# Side-chain requirements of a nanobody against a Micrococcaceae cyclase

The target was a cyclase from Micrococcaceae, possibly a single domain of the protein.

Target sequence: MAFSLVLHRVADYDAWRTVYDSVAEAEKDAGVTDQSVHRMADDPDNVLVIHHFNTVAAAKAFFDNPDLKDAMQRAGVQGEPRIEFFE

Starting nanobody sequence: EVQLVESGGGLVQPGRSLTLSCAASGFKSYLSSLGWYRQAPGKQRELVAAIFGGLTKYIDSVRGRFTISRDNAKNSIYLQMNSLRPEDTALYYCARELLSPDTGEPYYYWGQGTQVTVSS

Here is the predicted structure of the unmutated complex.
Amino acid sequence: MAFSLVLHRVADYDAWRTVYDSVAEAEKDAGVTDQSVHRMADDPDNVLVIHHFNTVAAAKAFFDNPDLKDAMQRAGVQGEPRIEFFE
Amino acid sequence: EVQLVESGGGLVQPGRSLTLSCAASGFKSYLSSLGWYRQAPGKQRELVAAIFGGLTKYIDSVRGRFTISRDNAKNSIYLQMNSLRPEDTALYYCARELLSPDTGEPYYYWGQGTQVTVSS
Repeated sequence: MAFSLVLHRVADYDAWRTVYDSVAEAEKDAGVTDQSVHRMADDPDNVLVIHHFNTVAAAKAFFDNPDLKDAMQRAGVQGEPRIEFFE
Repeated sequence: EVQLVESGGGLVQPGRSLTLSCAASGFKSYLSSLGWYRQAPGKQRELVAAIFGGLTKYIDSVRGRFTISRDNAKNSIYLQMNSLRPEDTALYYCARELLSPDTGEPYYYWGQGTQVTVSS
């Protein structure tokens, strides 16, 4: 069992959330088994996304997809996201 | 080795329907921005419909008549074209749109196109 932590700032949370929700079913096809979204309490445009996977290898493969990086840019993610993997 | 292959074009009478297909290879398309574009003789290529995740966009002249859809299992998108009119006559292209990381400007991978002709 594995999960990823993604922390990034978004330009507009509602716009970001619309894109995020629109790809949720496709992310299941890519190996995401569960997910949660959290807004930083003192800075609510700084967003934590947790994705669950069966393995760390599946998690790393999901984040190596160049179309994911393009999708983040389209969704309004600012700067370089912090991405970490856990067992 | 990114490839987009269109099919389903043909000659049809006004008021009839066609379904265009675009098979993608060399990438997994479920997070891609994909679309259908068309170019009529003597005109510039124009967007017809686009899909990104579950979000769709259409030009006004086709809204309500055309439907774009995605089948992630087949790595394909489709354009269902209903109530076809002579002005829909064009070469239809499938395209993958990416944004430059540095500039944000779009760039595209194009298919070869499939001809749709609407004529009596």

All structures were computed, and every effect on binding is a prediction drawn from them rather than a measurement.

## 1. Variant S33Q/G54T

S33Q/G54T was predicted to improve binding over the starting nanobody and was carried forward. In CDR1, Q33 lay against target R74 as serine had, while in CDR2, T54 kept the backbone hydrogen bond to target S22. The gains appeared nearby, where binder F52 reached target V23 and binder L55 reached target V19, suggesting a better seating of CDR2 on this hydrophobic patch.

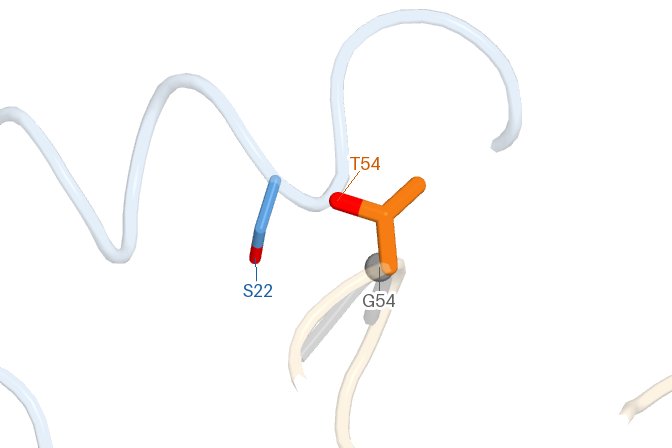
G54T beside target S22, with the old side chain in gray, the new one in orange and the target's residues in blue. Throughout, dashed lines are the polar contacts of just the one model drawn; a bond that most other predictions lack is treated as absent in the text.

## 2. Variant Y30E/L98H

Y30E/L98H was predicted to bind more weakly than the best design so far. In CDR1, Y30 had covered target A26 and A30; glutamate kept only A26 and brought a negative charge near target D29. In CDR3, H98 met target D70 much as leucine had. Lost packing and repulsion at position 30 were plausible causes, although neither mutation was tested alone.

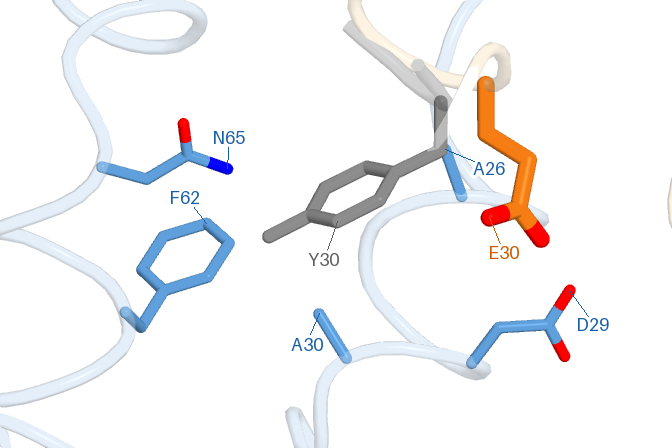
Y30E with target A26, D29, A30, F62 and N65.

## 3. Variant Y30V/L99E

The pair Y30V/L99E was predicted to impair binding. The short valine reached target A26 but not A30. In CDR3, E99 retained the backbone hydrogen bond to target D70, but placed a like charge beside it and gave up leucine's packing against target Q73 and R74. Binder E97 also lost its backbone hydrogen bond to R74. Either mutation could have contributed.

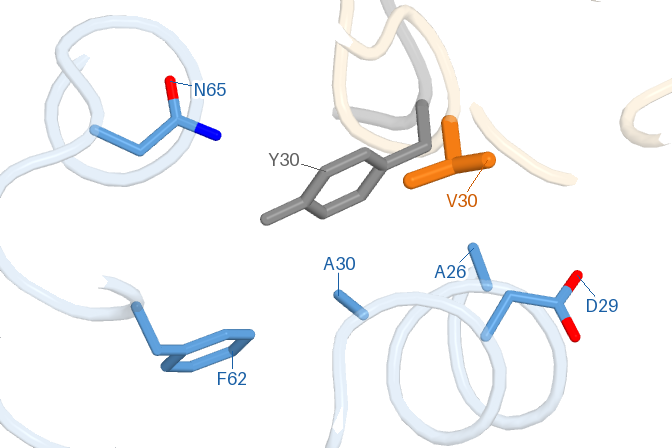
Y30V with target A26, D29, A30, F62 and N65.

## 4. Variant S32G/L99V

With S32G/L99V, the nanobody was predicted to bind more weakly. G32 in CDR1 still hydrogen-bonded to target D67, using its backbone. V99, however, lost leucine's backbone bond to target D70 and its packing on Q73 and R74. Valine may have been too short for this site, and a new hydrogen bond from binder Q33 to R74 apparently did not compensate.

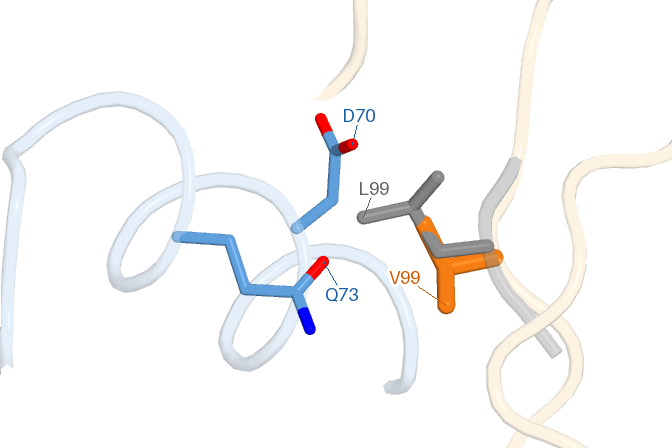
L99V with target D70 and Q73, the old binder superimposed on the new pose.

## 5. Variant E97Y

E97Y was predicted to impair binding severely. In CDR3, E97 had held target R74 through a salt bridge, a backbone hydrogen bond and packing. The variant could not be placed reliably on the target, so tyrosine's contacts were unknown, but a neutral ring would not be expected to replace the charge pair.

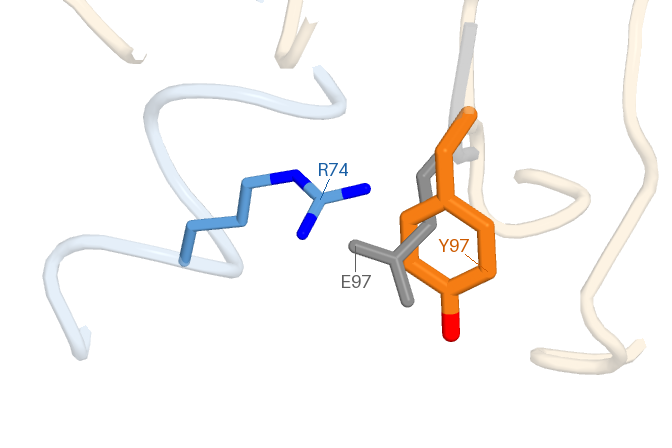
E97Y beside target R74.

## 6. Variant Y30T/S32R/L55Y

Y30T/S32R/L55Y was predicted to bind far more weakly. Previously, binder Y30 had rested on target A26 and A30, binder S32 had hydrogen-bonded to target D67, and binder L55 had covered target T18, V19 and S22. No trustworthy arrangement of the new complex emerged, and the loss could not be assigned to any one mutation.

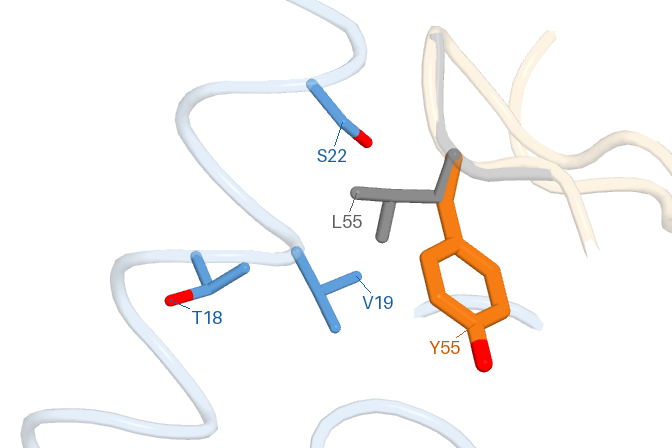
L55Y with target T18, V19 and S22, the variant superimposed on the earlier design's pose.

## 7. Variant F52I

The CDR2 mutation F52I was predicted to impair binding. Phenylalanine had spanned target V19, V23 and A71, whereas isoleucine only grazed target S22 and R74. Although binder Q33 gained a hydrogen bond to R74, the nonpolar patch lost its cover. Hydrophobicity alone therefore seemed insufficient without the reach of the ring.

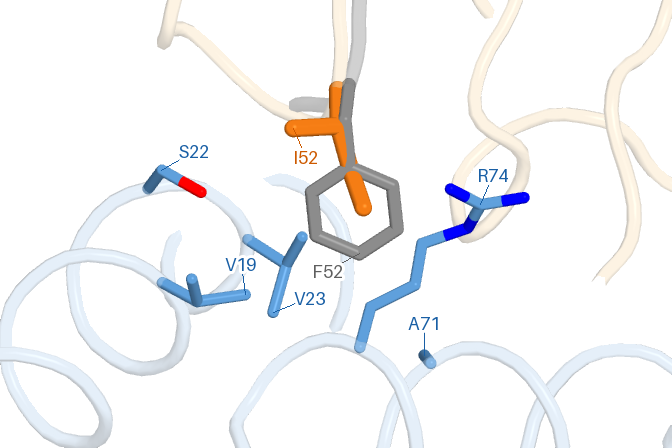
F52I among target V19, S22, V23, A71 and R74.

## 8. Variant E97V

A nanobody carrying E97V was predicted to bind far more weakly. Valine removed the carboxylate that had paired with target R74, and the modelled complex was too uncertain to interpret. Since a large aromatic and a small aliphatic residue fared alike, the missing negative charge was the simplest shared explanation.

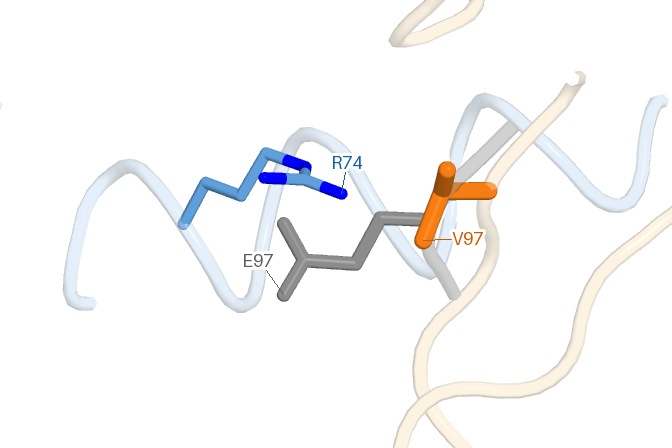
E97V beside target R74.

## 9. Variant L31R

L31R, in CDR1, was predicted to impair binding. Leucine had nestled against target V23, D67 and L68; arginine kept D67 and L68 but exchanged V23 for the polar N65. It formed no salt bridge with D67, so it probably sacrificed hydrophobic contact for little electrostatic return.

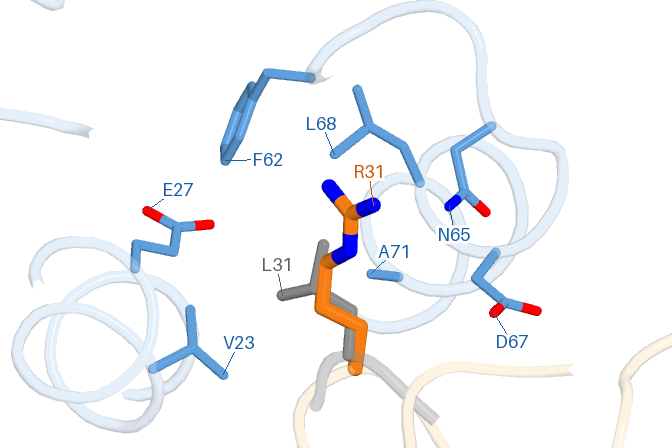
L31R among target V23, E27, F62, N65, D67, L68 and A71.

## 10. Variant S32H

The S32H variant was predicted to bind more weakly. Histidine preserved the hydrogen bond to target D67 and added packing there. Despite new hydrogen bonds elsewhere, binder Y30 lost target A30, and binder L31 lost target V23 and L68. The bulkier residue may have displaced its CDR1 neighbours from their nonpolar contacts.

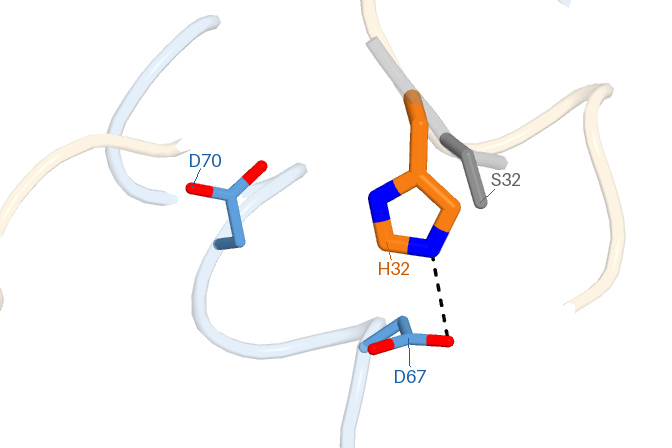
S32H with target D67 and D70.

## 11. Variant T54G

The reversion T54G was predicted to impair binding, so threonine stayed. Glycine still made a backbone hydrogen bond to target S22, but binder F52 lost target V23, a contact gained in the first variant. This isolated a contribution from T54, which perhaps restrained CDR2 and thereby positioned the aromatic ring.

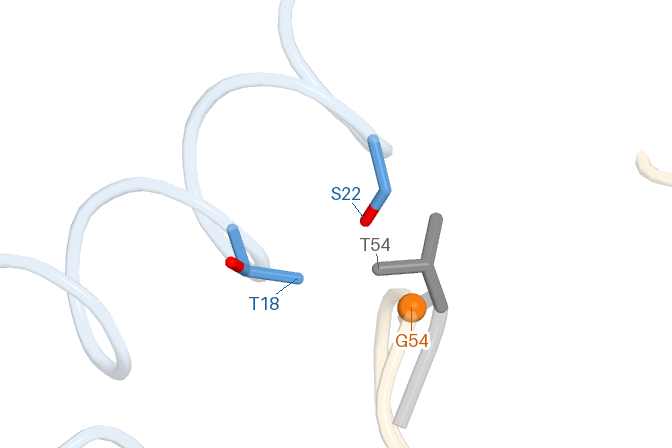
T54G with target T18 and S22, the old binder superimposed on the new pose.

## 12. Variant S100D

S100D was predicted to improve binding, and the variant became the best design so far. Both serine and aspartate at this CDR3 position merely brushed target Q73, so the contacts did not explain the gain.

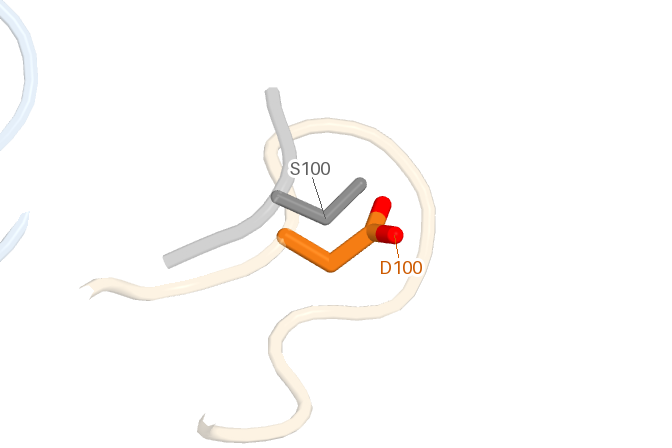
S100D, with no target residue near enough to be drawn.

## 13. Variant S32R/T54I

Together, S32R/T54I were predicted to impair binding greatly. Binder S32 had hydrogen-bonded to target D67, and binder T54 to the backbone of target S22; their replacements had no dependable modelled position. Both variants containing R32 fared very poorly, which suggested crowding despite the favorable charge of D67, although arginine was never tested alone there.

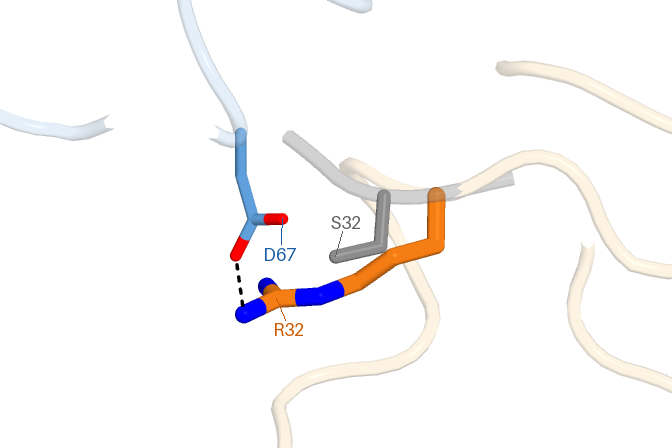
S32R beside target D67.

## 14. Variant F27W

With F27W, the nanobody was predicted to bind more tightly, and the mutation was carried forward. Phenylalanine at this CDR1 position had scarcely reached target D67. Tryptophan, whose larger ring carries an NH donor, hydrogen-bonded to D67 and lay against target P66, while binder K28 gained a backbone hydrogen bond to target N65. These additions plausibly accounted for the gain.

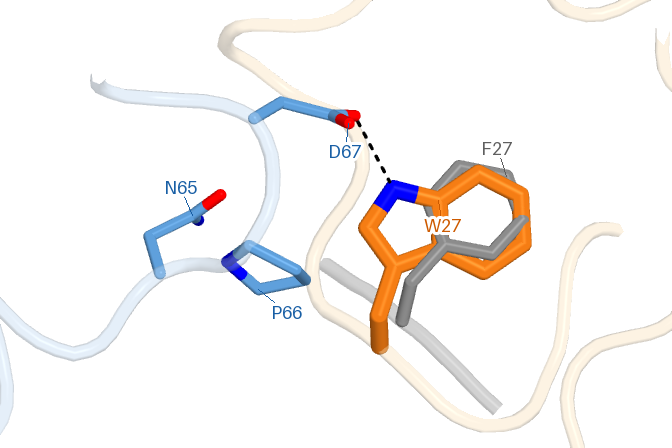
F27W with target N65, P66 and D67.

## 15. Variant Y30F/S32I/F52L

Y30F/S32I/F52L was predicted to bind far more weakly. F30 kept tyrosine's packing and added target F62, but I32 lost the hydrogen bond to target D67, and L52 largely withdrew from target V19, V23, A71 and R74. Binder W27 also lost its contacts with target P66 and D67. The withdrawal resembled that seen with F52I, though the individual effects could not be separated.

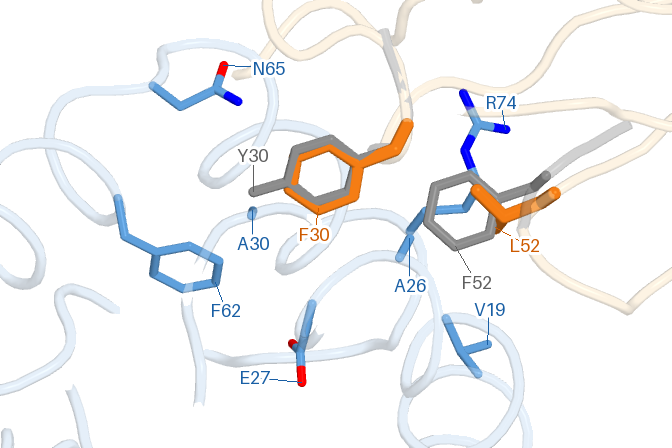
Y30F and F52L with target V19, A26, E27, A30, F62, N65 and R74.

## 16. Variant L31F/S32G

The combination L31F/S32G was predicted to impair binding. F31 spread further than leucine, adding target A26, E27, A30, F62 and D67, but G32 lost the hydrogen bond to D67. Binder W27, Y30 and L55 each shed some packing as well. Broader contact at one position apparently failed to offset the losses around it.

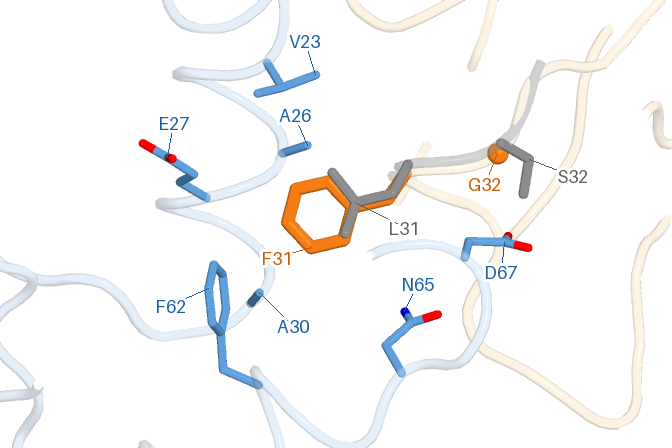
L31F and S32G with target V23, A26, E27, A30, F62, N65 and D67.

## 17. Variant W27F/L98R/P101D

W27F/L98R/P101D was predicted to bind more tightly and became the best design so far. Restoring F27 surrendered tryptophan's hold on target P66 and D67. In CDR3, however, where L98 had only rested against target D70, R98 formed salt bridges with D67 and D70 and reached P66. D101 paired with target K69, whereas proline had hardly met the target. The complementary charges probably outweighed the lost tryptophan contacts, although no mutation could be credited alone.

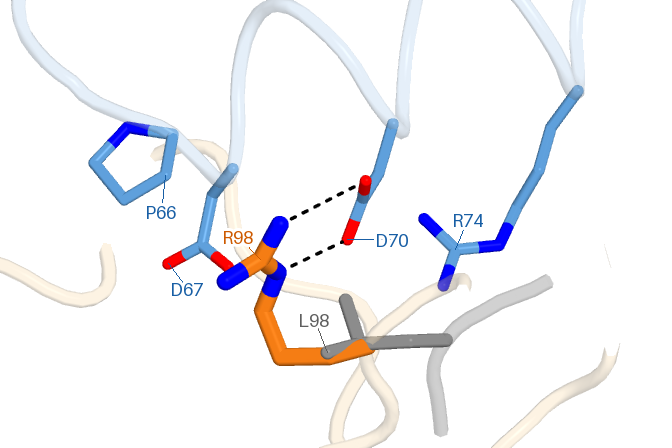
L98R with target P66, D67, D70 and R74.

## 18. Variant Q33R

Q33R was predicted to impair binding. Arginine lay against target R74 as glutamine had, but now brought positive charges together, making repulsion the likely cause. Nearby, binder L31 gained contact with target D67, while binder Y30 lost target E27.

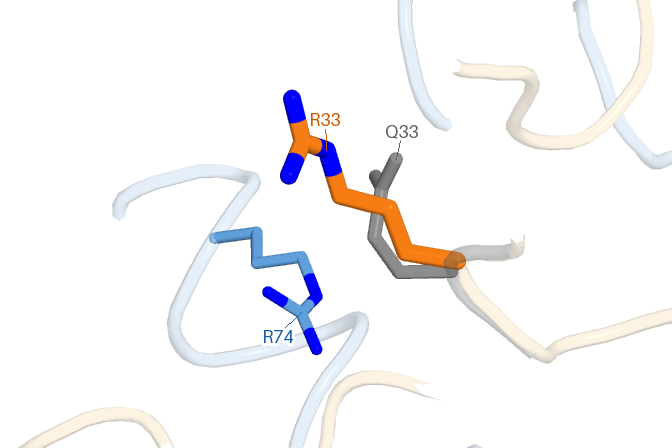
Q33R beside target R74.

## 19. Variant L31F/S32D

The L31F/S32D variant was predicted to bind far more weakly. F31 kept leucine's contacts and added target A26 and D67, but D32 lost serine's hydrogen bond and packing with D67, even as binder S29 gained a bond to it. Aspartate was presumably a poor partner for another carboxylate, although L31F was never tested alone and may have shared responsibility.

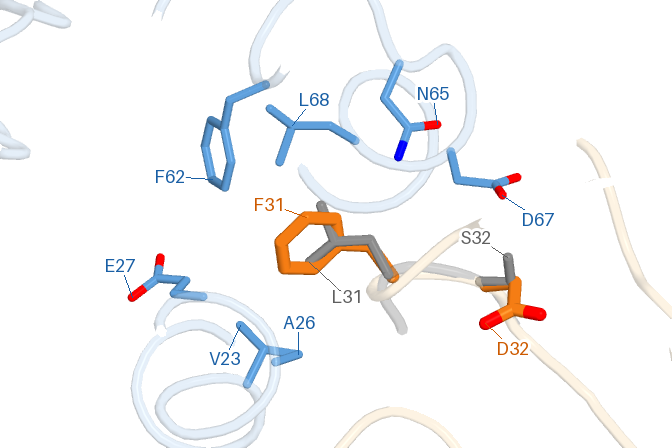
L31F and S32D with target V23, A26, E27, F62, N65, D67 and L68.

## The resulting design and the target's preferences

The best design overall was variant 17, which differed from the start by S33Q/G54T/L98R/S100D/P101D. It was predicted to bind far more tightly than the starting nanobody, and its interface was modelled with confidence.

Final nanobody sequence: EVQLVESGGGLVQPGRSLTLSCAASGFKSYLSQLGWYRQAPGKQRELVAAIFGTLTKYIDSVRGRFTISRDNAKNSIYLQMNSLRPEDTALYYCARERLDDDTGEPYYYWGQGTQVTVSS

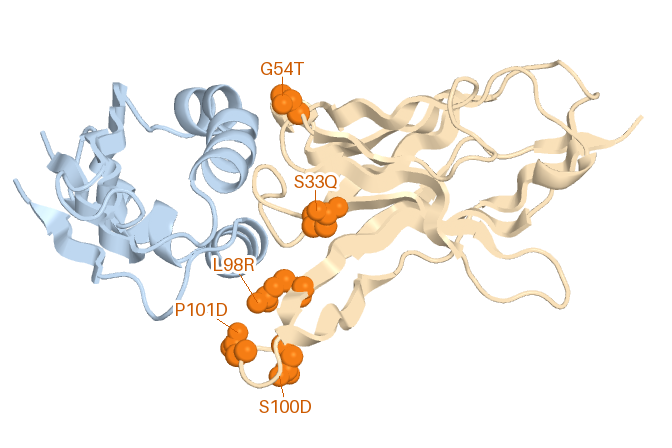
The final complex, with the target in pale blue, the binder in pale orange and the side chains that differ from the start as orange spheres.

The predictions favored a binder that matched the charges along the target helix from P66 to R74. Binder E97 paired with target R74, binder R96 with target D67, binder R98 with target D67 and D70, and binder D101 with target K69. The evidence was most direct for E97, whereas R96 was never varied. Alongside these charges, the favored binder kept a small hydrogen-bonding serine at 32, a neutral residue at 33, leucine at 99 and, for unexplained reasons, aspartate at 100.

Over the target helix from T18 to A30 and the adjoining nonpolar surface, the predictions favored well-fitted hydrophobic side chains: aromatic rings at binder positions 30 and 52 and leucines at 31 and 55, supported by threonine at 54. They disfavored removing the charge at 97, replacing the ring at 52 with an aliphatic group, introducing arginine at 31, or adding bulk or charge at 32. Variants that set a like charge beside target D29, D70 or R74 were also predicted to bind more weakly.